Side-chain changes in a minibinder for an archaeal Activator of Hsp90 ATPase 1 family protein

The starting design is a three-helix minibinder of 63 residues, set against an archaeal Activator of Hsp90 ATPase 1 family protein. All structures and effects on binding described here come from computational prediction, with no laboratory measurement behind them.

Target sequence: MGRSRTITMTVKKKTGDAFDAILNMPSKMMPDAKINDAGWWSFTGPHGKSKLKFNENKSLGILDHQFIDEESSWNVPMRVVSNGDVSEIIVTLNKPDEITDEQFDQRMDEINEMFSSMKNIIESES

Starting design: NFFILFFILIIHYFFSPDPDRYRMAMELFRLAQEEAKKGGGGEDDEEELAEKMKKIMKRYQQQ

Co-folded model of the target and the binder:
């Protein structure tokens, strides 16, 4: 079986709004983020510069992007689809070459626990 | 819902082979978790979270 995992996240936004929020997330989350004419976001990450480029398609809800830093480069397939009054964000995490299968599986277990914990907090607090 | 979008950013660093990036991602997650416990979701809470995240990221940039 390949080393890939998919996460689905529900957001209380219309699909177009969720799409735009994710597309512009670098400028919101990274204070020094800048985008060039070729569509590359550049910002300061840990221990150096990071770059991100979306290969997006709004009508199809595609937010695929490539994330590059000095240590790694990986592609992140991402979709936003409608589900009634909410939108579903679908993210596939493909294992980077730089970590082992065992490390990836362990980190996926951790991230699933973290996501489940966050979801429980948000749902109990709302 | 807003905190889920911050979580999306965190996962980009969580799978880094660099221990400092991985550790930073864990700190960012713990911050988001604590802010979610406060029941925040307004614009002021969003701004406060972003400023705290910037401080964490800046500390790792100085290493």
């Amino acid at each position: 079986m390949g080393r890939s995992r998919t996460i689905t996240m529900t957001v209380k936004k219309k699909t177009g709004d969720a799409f735009d929020a994710i597309l512009n997330m670098p400028s919101k989350m990274m204070p020094d983020a800048k985008i060039n004419d070729a569509g590359w976001w550049s910002f300061t990450g840990p221990h150096g510069k990071s770059k991100l480029k979306f290969n997006e398609n709004k009508s199809l809800g595609i937010l695929d992007h490539q994330f590059i830093d000095e240590e790694s480069s990986w592609n992140v397939p991402m979709r936003v689809v409608s589900n009634g009054d909410v939108s579903e964000i679908i993210v596939t995490l493909n294992k980077p070459d730089e970590i082992t299968d065992e490390q990836f599986d362990q980190r996926m277990d951790e991230i699933n626990e973290m996501f489940s914990s966050m979801k429980n907090i948000i749902e109990s607090e709302s | 819902n807003f905190f889920i979008l911050f979580f999306i950013l965190i996962i980009h660093y969580f799978f880094s082979p660099d221990p400092d990036r991985y550790r930073m991602a864990m700190e960012l997650f713990r911050l988001a978790q604590e802010e979610a416990k406060k029941g925040g979701g307004g614009e002021d809470d969003e701004e406060e979270l972003a400023e705290k995240m910037k401080k964490i990221m800046k500390r790792y940039q100085q290493q």

The binder's first helix lies along a largely nonpolar surface that includes target M9, M25, L93 and I111. A short loop leads into the second helix, which meets target P46, M114 and M118, while the third reaches target M29, P31 and T44. Each round changes the working design, meaning the best binder so far.

Round 1. In the first helix, I8 touches target M9, M25 and I89; in the second, R21 forms salt bridges with target D69 and E71. What does I8F/R21Q do?

Result: Predicted affinity holds steady, and neither change is kept. F8 shifts toward target P26 and L52, while Q21 hydrogen-bonds to target D69. The salt bridges seem dispensable, unless the new ring offsets their loss.

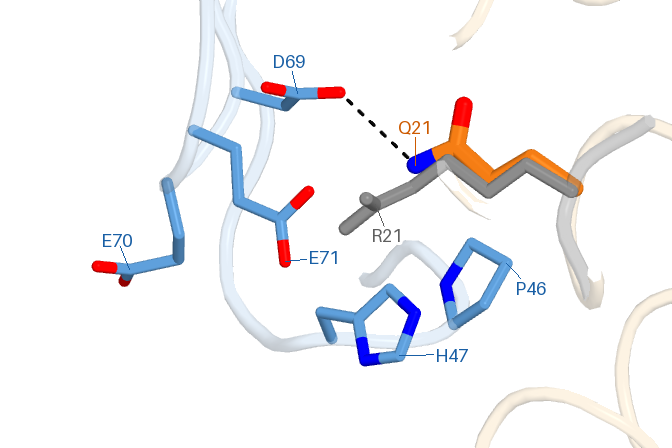
R21Q near target P46, D69 and E71, with the old side chain gray, the new one orange and target residues blue. Here and below, any dashes link polar atoms that lie close in one sampled model; only those that persist from model to model count as bonds in the text.

Round 2. F15 ends the first helix against target W74, L93, F104, R107, M108 and I111, and third-helix Q61 hydrogen-bonds to the backbone of target T44. How does F15L/Q61S fare?

Result: The pair is predicted to strengthen binding and enters the working design. L15 sits among target W74, L93, P96 and F104, and S61 makes a backbone-to-backbone hydrogen bond with target P46. Smaller side chains may let the helices settle better, though either change could be responsible.

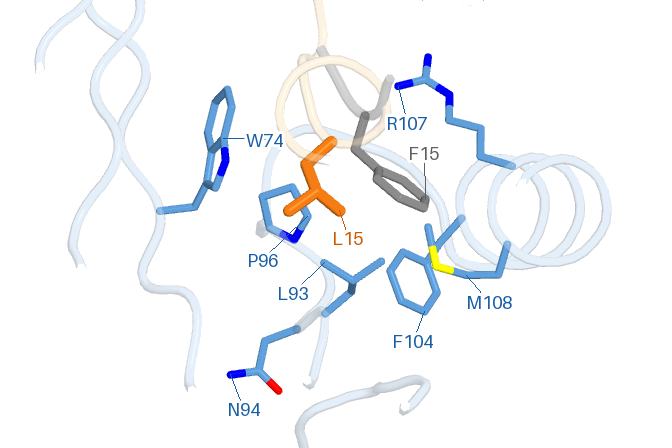
F15L among target W74, L93, P96 and F104.

Round 3. Along the first helix, I4 meets target M9 and I122, and I11 meets target I111. What follows from I4L/I11F?

Result: The variant performs about equally in silico and is set aside. L4 touches target I89 and I122, while F11 adds target I7, M9, V91 and L93. Either the ring's wider reach brings little, or the two changes cancel.

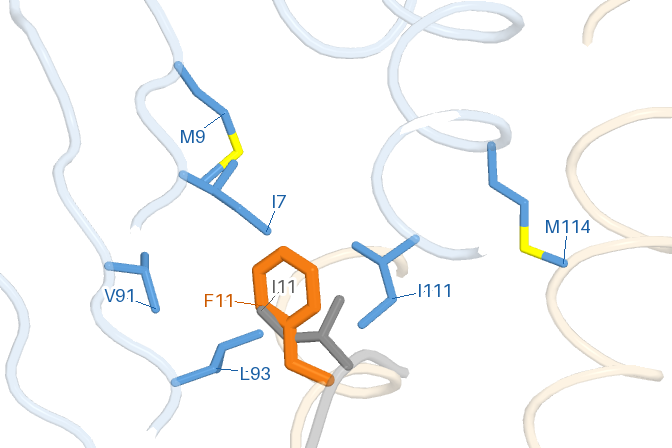
I11F beside target I7, M9, L93 and I111.

Round 4. First-helix F7 rests against target M9, I111, M114, F115 and I122. Does F7L alter the prediction?

Result: Predicted binding is essentially unchanged, so F7 stays. L7 contacts target F115, M118 and I122, suggesting that this nonpolar patch does not require an aromatic ring.

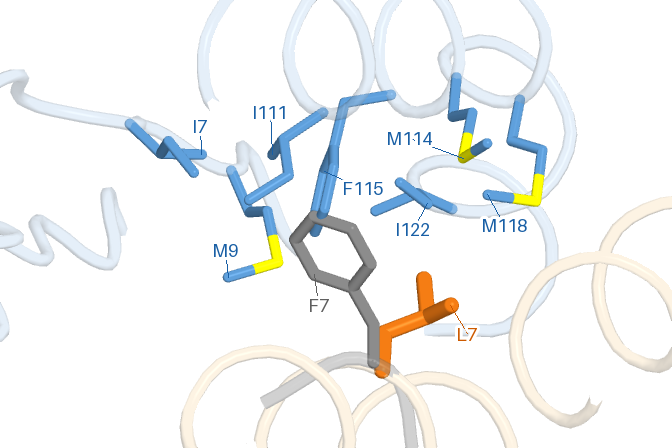
F7L near target F115, M118 and I122.

Round 5. F3, a turn before F7, touches target M118 and I121, while F7 retains its nonpolar patch. What happens with F3Y/F7L?

Result: The pair ties with the working design in silico and is not adopted. Y3 keeps target M118, and L7 meets target F115 and M118. Both positions appear tolerant of conservative changes.

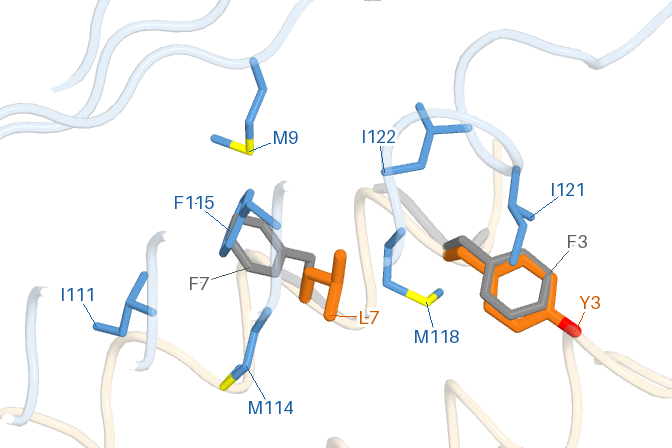
F3Y and F7L with target F115, M118 and I121.

Round 6. L15 sits by target W74, L93, P96 and F104, and second-helix M24 leans on target P46. What is the effect of L15G/M24R?

Result: Predicted affinity falls, and the pair is dropped. G15 only grazes the target, and R24 moves to target H47. Glycine probably leaves nonpolar space unfilled and loosens the helix, although the arginine may contribute.

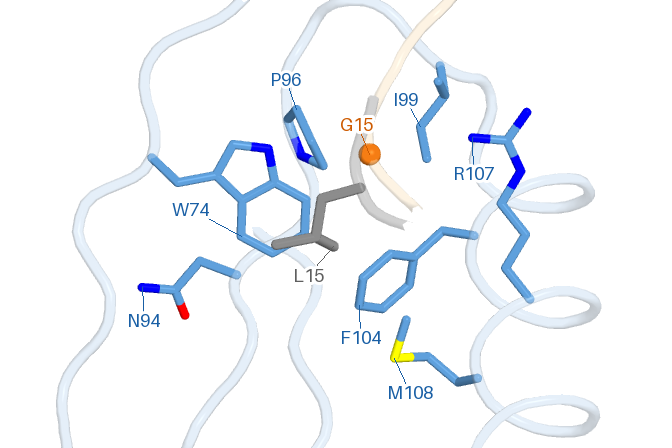
L15G near target W74, P96 and F104.

Round 7. Loop residue P17 contacts target E98, while Q62, near the binder's end, just brushes target P46. How does P17I/Q62E compare?

Result: It underperforms by a wide margin in silico and is discarded. The binder cannot be placed reliably, so its new contacts are unknown. Losing proline's rigidity may disturb the turn between the helices, but this round cannot separate the changes.

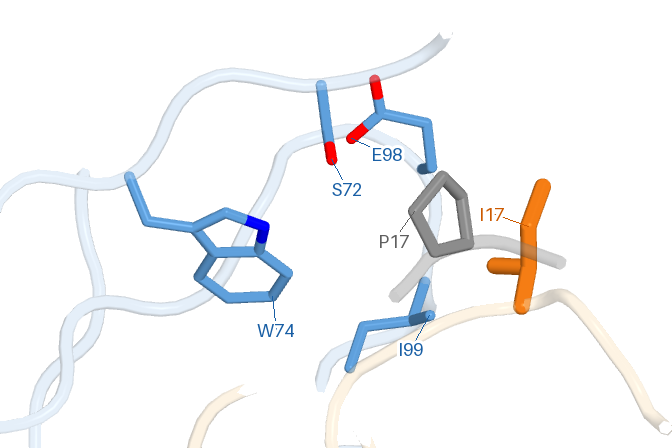
P17I with target S72, W74, E98 and I99.

Round 8. I11 touches target I111, and R21 now lies by target P46 and H47, forming salt bridges with target D69 and E70. What comes of I11F/R21V?

Result: Predicted affinity rises, and both changes carry forward. F11 spans target I7, M9, L93, I111 and F115, while V21 retains only target P46. The ring plausibly fills space between the target's strands and helix. Since I11F brought no gain alongside I4L, its partner change seems to matter.

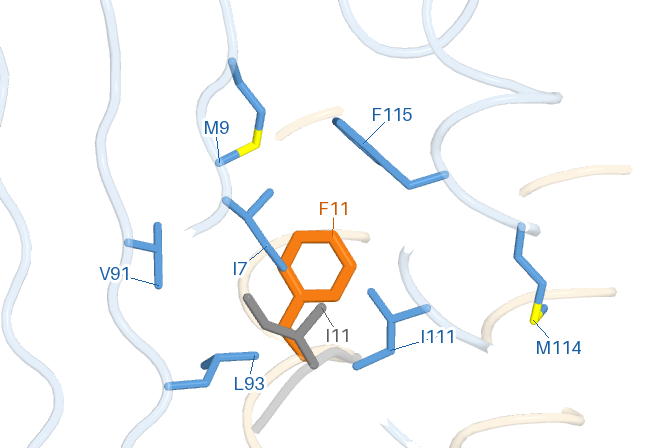
I11F among target I7, M9, L93, I111 and F115.

Round 9. First-helix F6 lies against target M29, and third-helix A50 against target P31. Where does F6L/A50E lead?

Result: The pair is predicted to weaken binding and is not kept. L6 still meets target M29, but E50 only skims target K28, M29 and P31. A charged side chain may suit this spot less well than compact alanine, or the lost ring may matter.

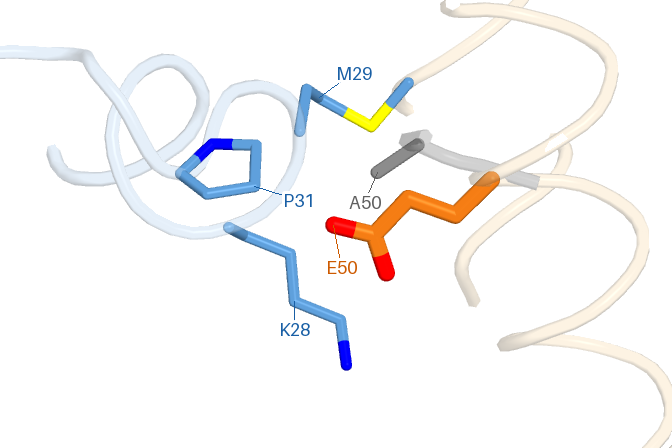
A50E beside target K28, M29 and P31.

Round 10. N1, at the binder's tip, hardly reaches target S126; second-helix Y22 touches target R107 and hydrogen-bonds to target E110. What does N1W/Y22Q bring?

Result: The variant underperforms in silico, leaving the working design intact. W1 gains target V11, K13, A18 and A21, while Q22 keeps target R107 without the hydrogen bond. That loss may outweigh the new contacts, or the bulky tip may displace the first helix.

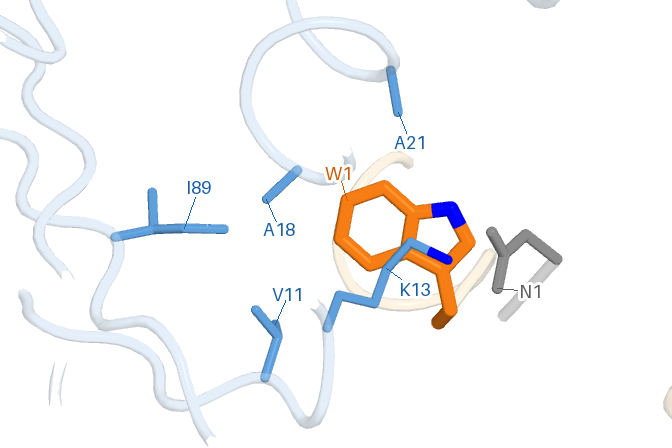
N1W near target V11, K13, A18 and A21, with the old binder overlaid on the new pose.

Round 11. F2, just before the first helix, touches target K13, and L9 nestles against target M29, M30 and F43. How does F2Y/L9Q perform?

Result: Binding is predicted to weaken, so both are dropped. Y2 moves to target K28, and Q9 makes only glancing contacts. A polar amide is probably a poor match for this cluster of methionines and phenylalanines, though it is not tested alone.

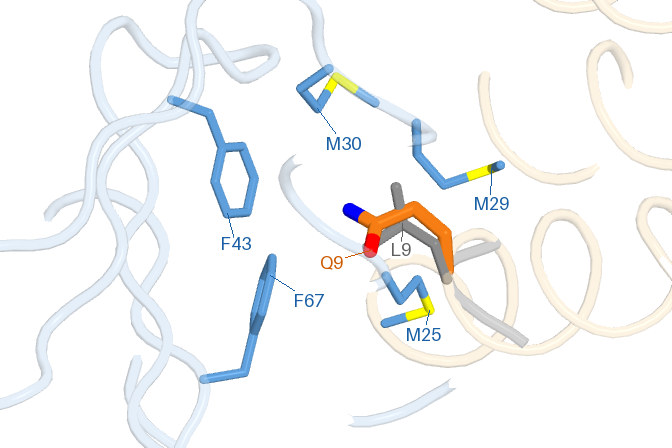
L9Q among target M25, M29, M30 and F43.

Round 12. V21 contacts target P46, and third-helix K54 contacts target P31 and D32. What about V21I/K54R?

Result: Predicted affinity falls, and neither is retained. I21 adds target H47, while R54 hydrogen-bonds to the backbone of target M29 and touches target M30 and P31. These contacts do not readily explain the decline.

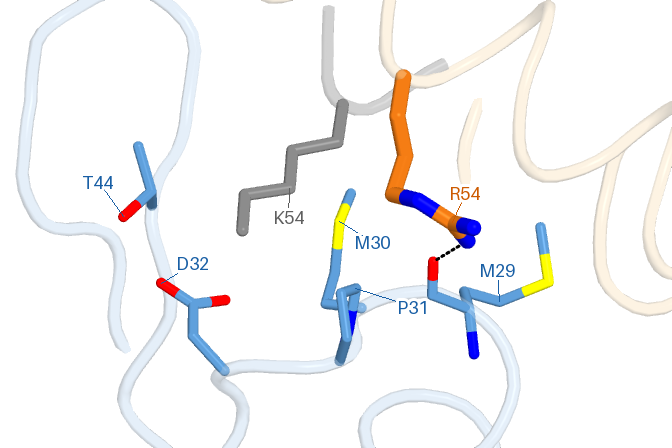
K54R near target M29, M30, P31 and D32.

Round 13. F11 reaches target I7, M9, L93, I111 and F115, and P17 adjoins target E98. What does F11I/P17S do?

Result: This pair underperforms in silico and is set aside. I11 makes only faint contact, while S17 still meets target E98. An underfilled pocket, a more flexible loop or both could account for it.

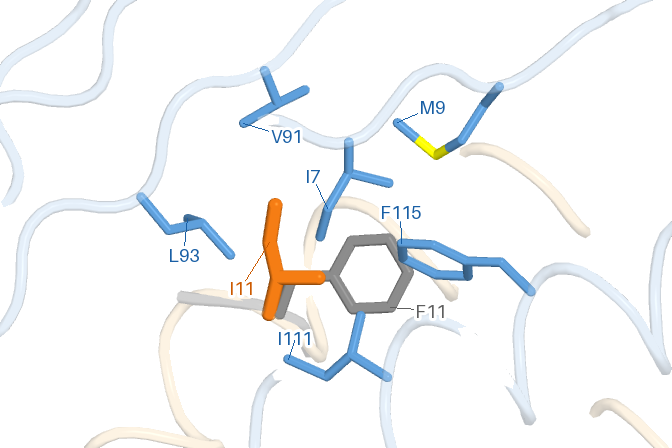
F11I beside target I7, L93, I111 and F115.

Round 14. With P17 still against target E98, what happens with P17I alone?

Result: Predicted affinity falls steeply, and proline stays. I17 touches target E98 and I99, so local contacts do not explain the loss. Every variant replacing this proline has underperformed in silico, which suggests that it shapes the loop and that branched isoleucine fits the turn especially poorly.

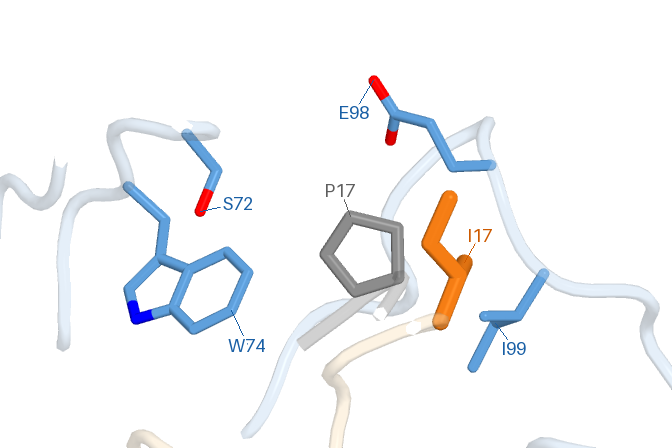
P17I alongside target S72, W74, E98 and I99.

Round 15. I4 faces target M9, V11 and I122. How does I4W fare?

Result: It outperforms in silico and joins the working design. W4 keeps target M9 and V11 and, while losing target I122, adds target A18, A21, I22, I89 and S126. The broad indole ring likely fills a nonpolar hollow that isoleucine only partly occupies.

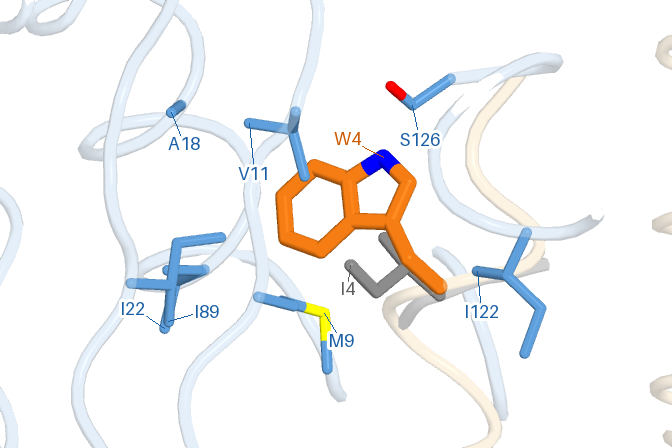
I4W among target M9, V11, A18, I22 and I89.

Round 16. First-helix H12 hydrogen-bonds to target H65 and rests against target F67. What is the effect of H12Q?

Result: The change is predicted to weaken binding and is rejected. Q12 touches target F67 and W74 but loses the bond to target H65. Although glutamine can form hydrogen bonds, it apparently lacks the geometry that histidine's ring supplies here.

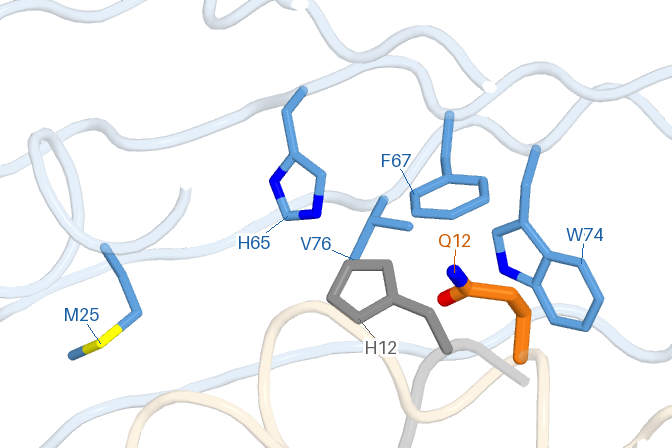
H12Q near target H65, F67 and W74.

Round 17. L9 now meets target M25, M30 and F43, and L15 meets target W74, L93, P96 and F104. What follows from L9F/L15K?

Result: Predicted affinity drops sharply, so both leucines remain. F9 trades target F43 for M29, and K15 loses target F104. Placing a charge in nonpolar surroundings is the likely main cost, though the larger ring may add to it.

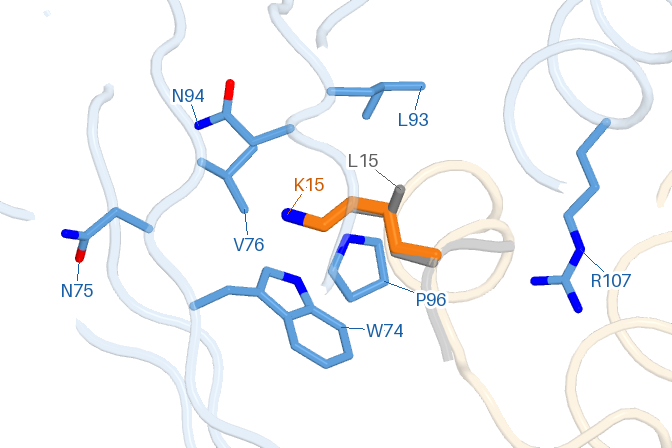
L15K beside target W74, L93 and P96.

Round 18. N1 now hydrogen-bonds to the backbone of target E125. First-helix F14 touches target I111 and M114 and makes a backbone hydrogen bond to target R107. How does N1S/F14M compare?

Result: It underperforms in silico and is not adopted. S1 loses the bond to target E125, while M14 keeps the same partners. The missing bond or the swap of a rigid ring for a flexible chain could be responsible.

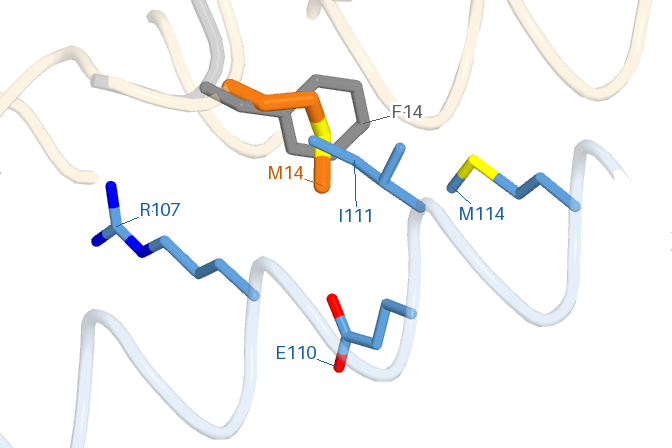
F14M with target R107, I111 and M114.

Round 19. W4 occupies the hollow around target M9, A18, I22 and I89, and L9 touches target M25, M30 and F43. What does W4L/L9F do?

Result: Binding is predicted to weaken, and the working design stands. L4 reaches only target V11, I89 and I122, while F9 adds target M29. Leucine probably underfills the hollow, although L9F, present in both this round and round 17, may share the cost.

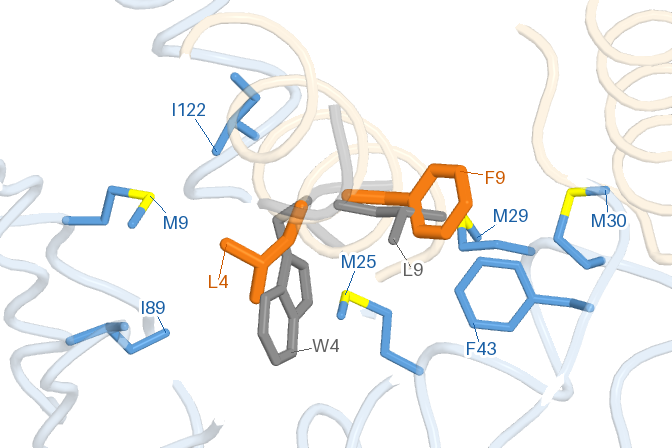
W4L and L9F near target M25, M30, F43, I89 and I122.

The best design overall carries I4W/I11F/F15L/R21V/Q61S. It far outperforms the starting design in silico, and its interface is predicted with confidence.

Final design: NFFWLFFILIFHYFLSPDPDVYRMAMELFRLAQEEAKKGGGGEDDEEELAEKMKKIMKRYSQQ

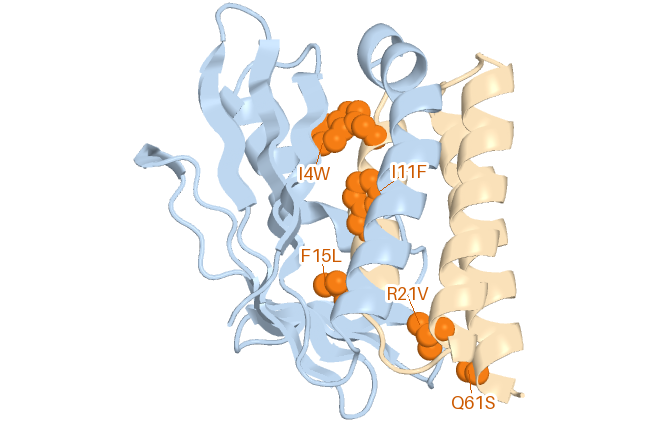
The final complex, with the target pale blue, the binder pale orange and side chains that differ from the start as orange spheres.

For this target, the predictions favor an interface carried by a largely hydrophobic first helix. The clearest evidence, from single changes, supports binder tryptophan at 4 to fill the hollow, histidine at 12 to pair with target H65, and proline at 17 in the following loop. Paired changes point less firmly to phenylalanine at 11 and leucine at 9 and 15. They are also compatible with valine at 21 and serine at 61, both beside target P46, and with retaining binder F14, Y22 and A50.

Binder position 7 accepts leucine or phenylalanine, and position 21 appears not to need a salt bridge. The predictions argue against glycine or lysine at 15, glutamine at 9 or 12, and replacing the loop proline, especially with isoleucine.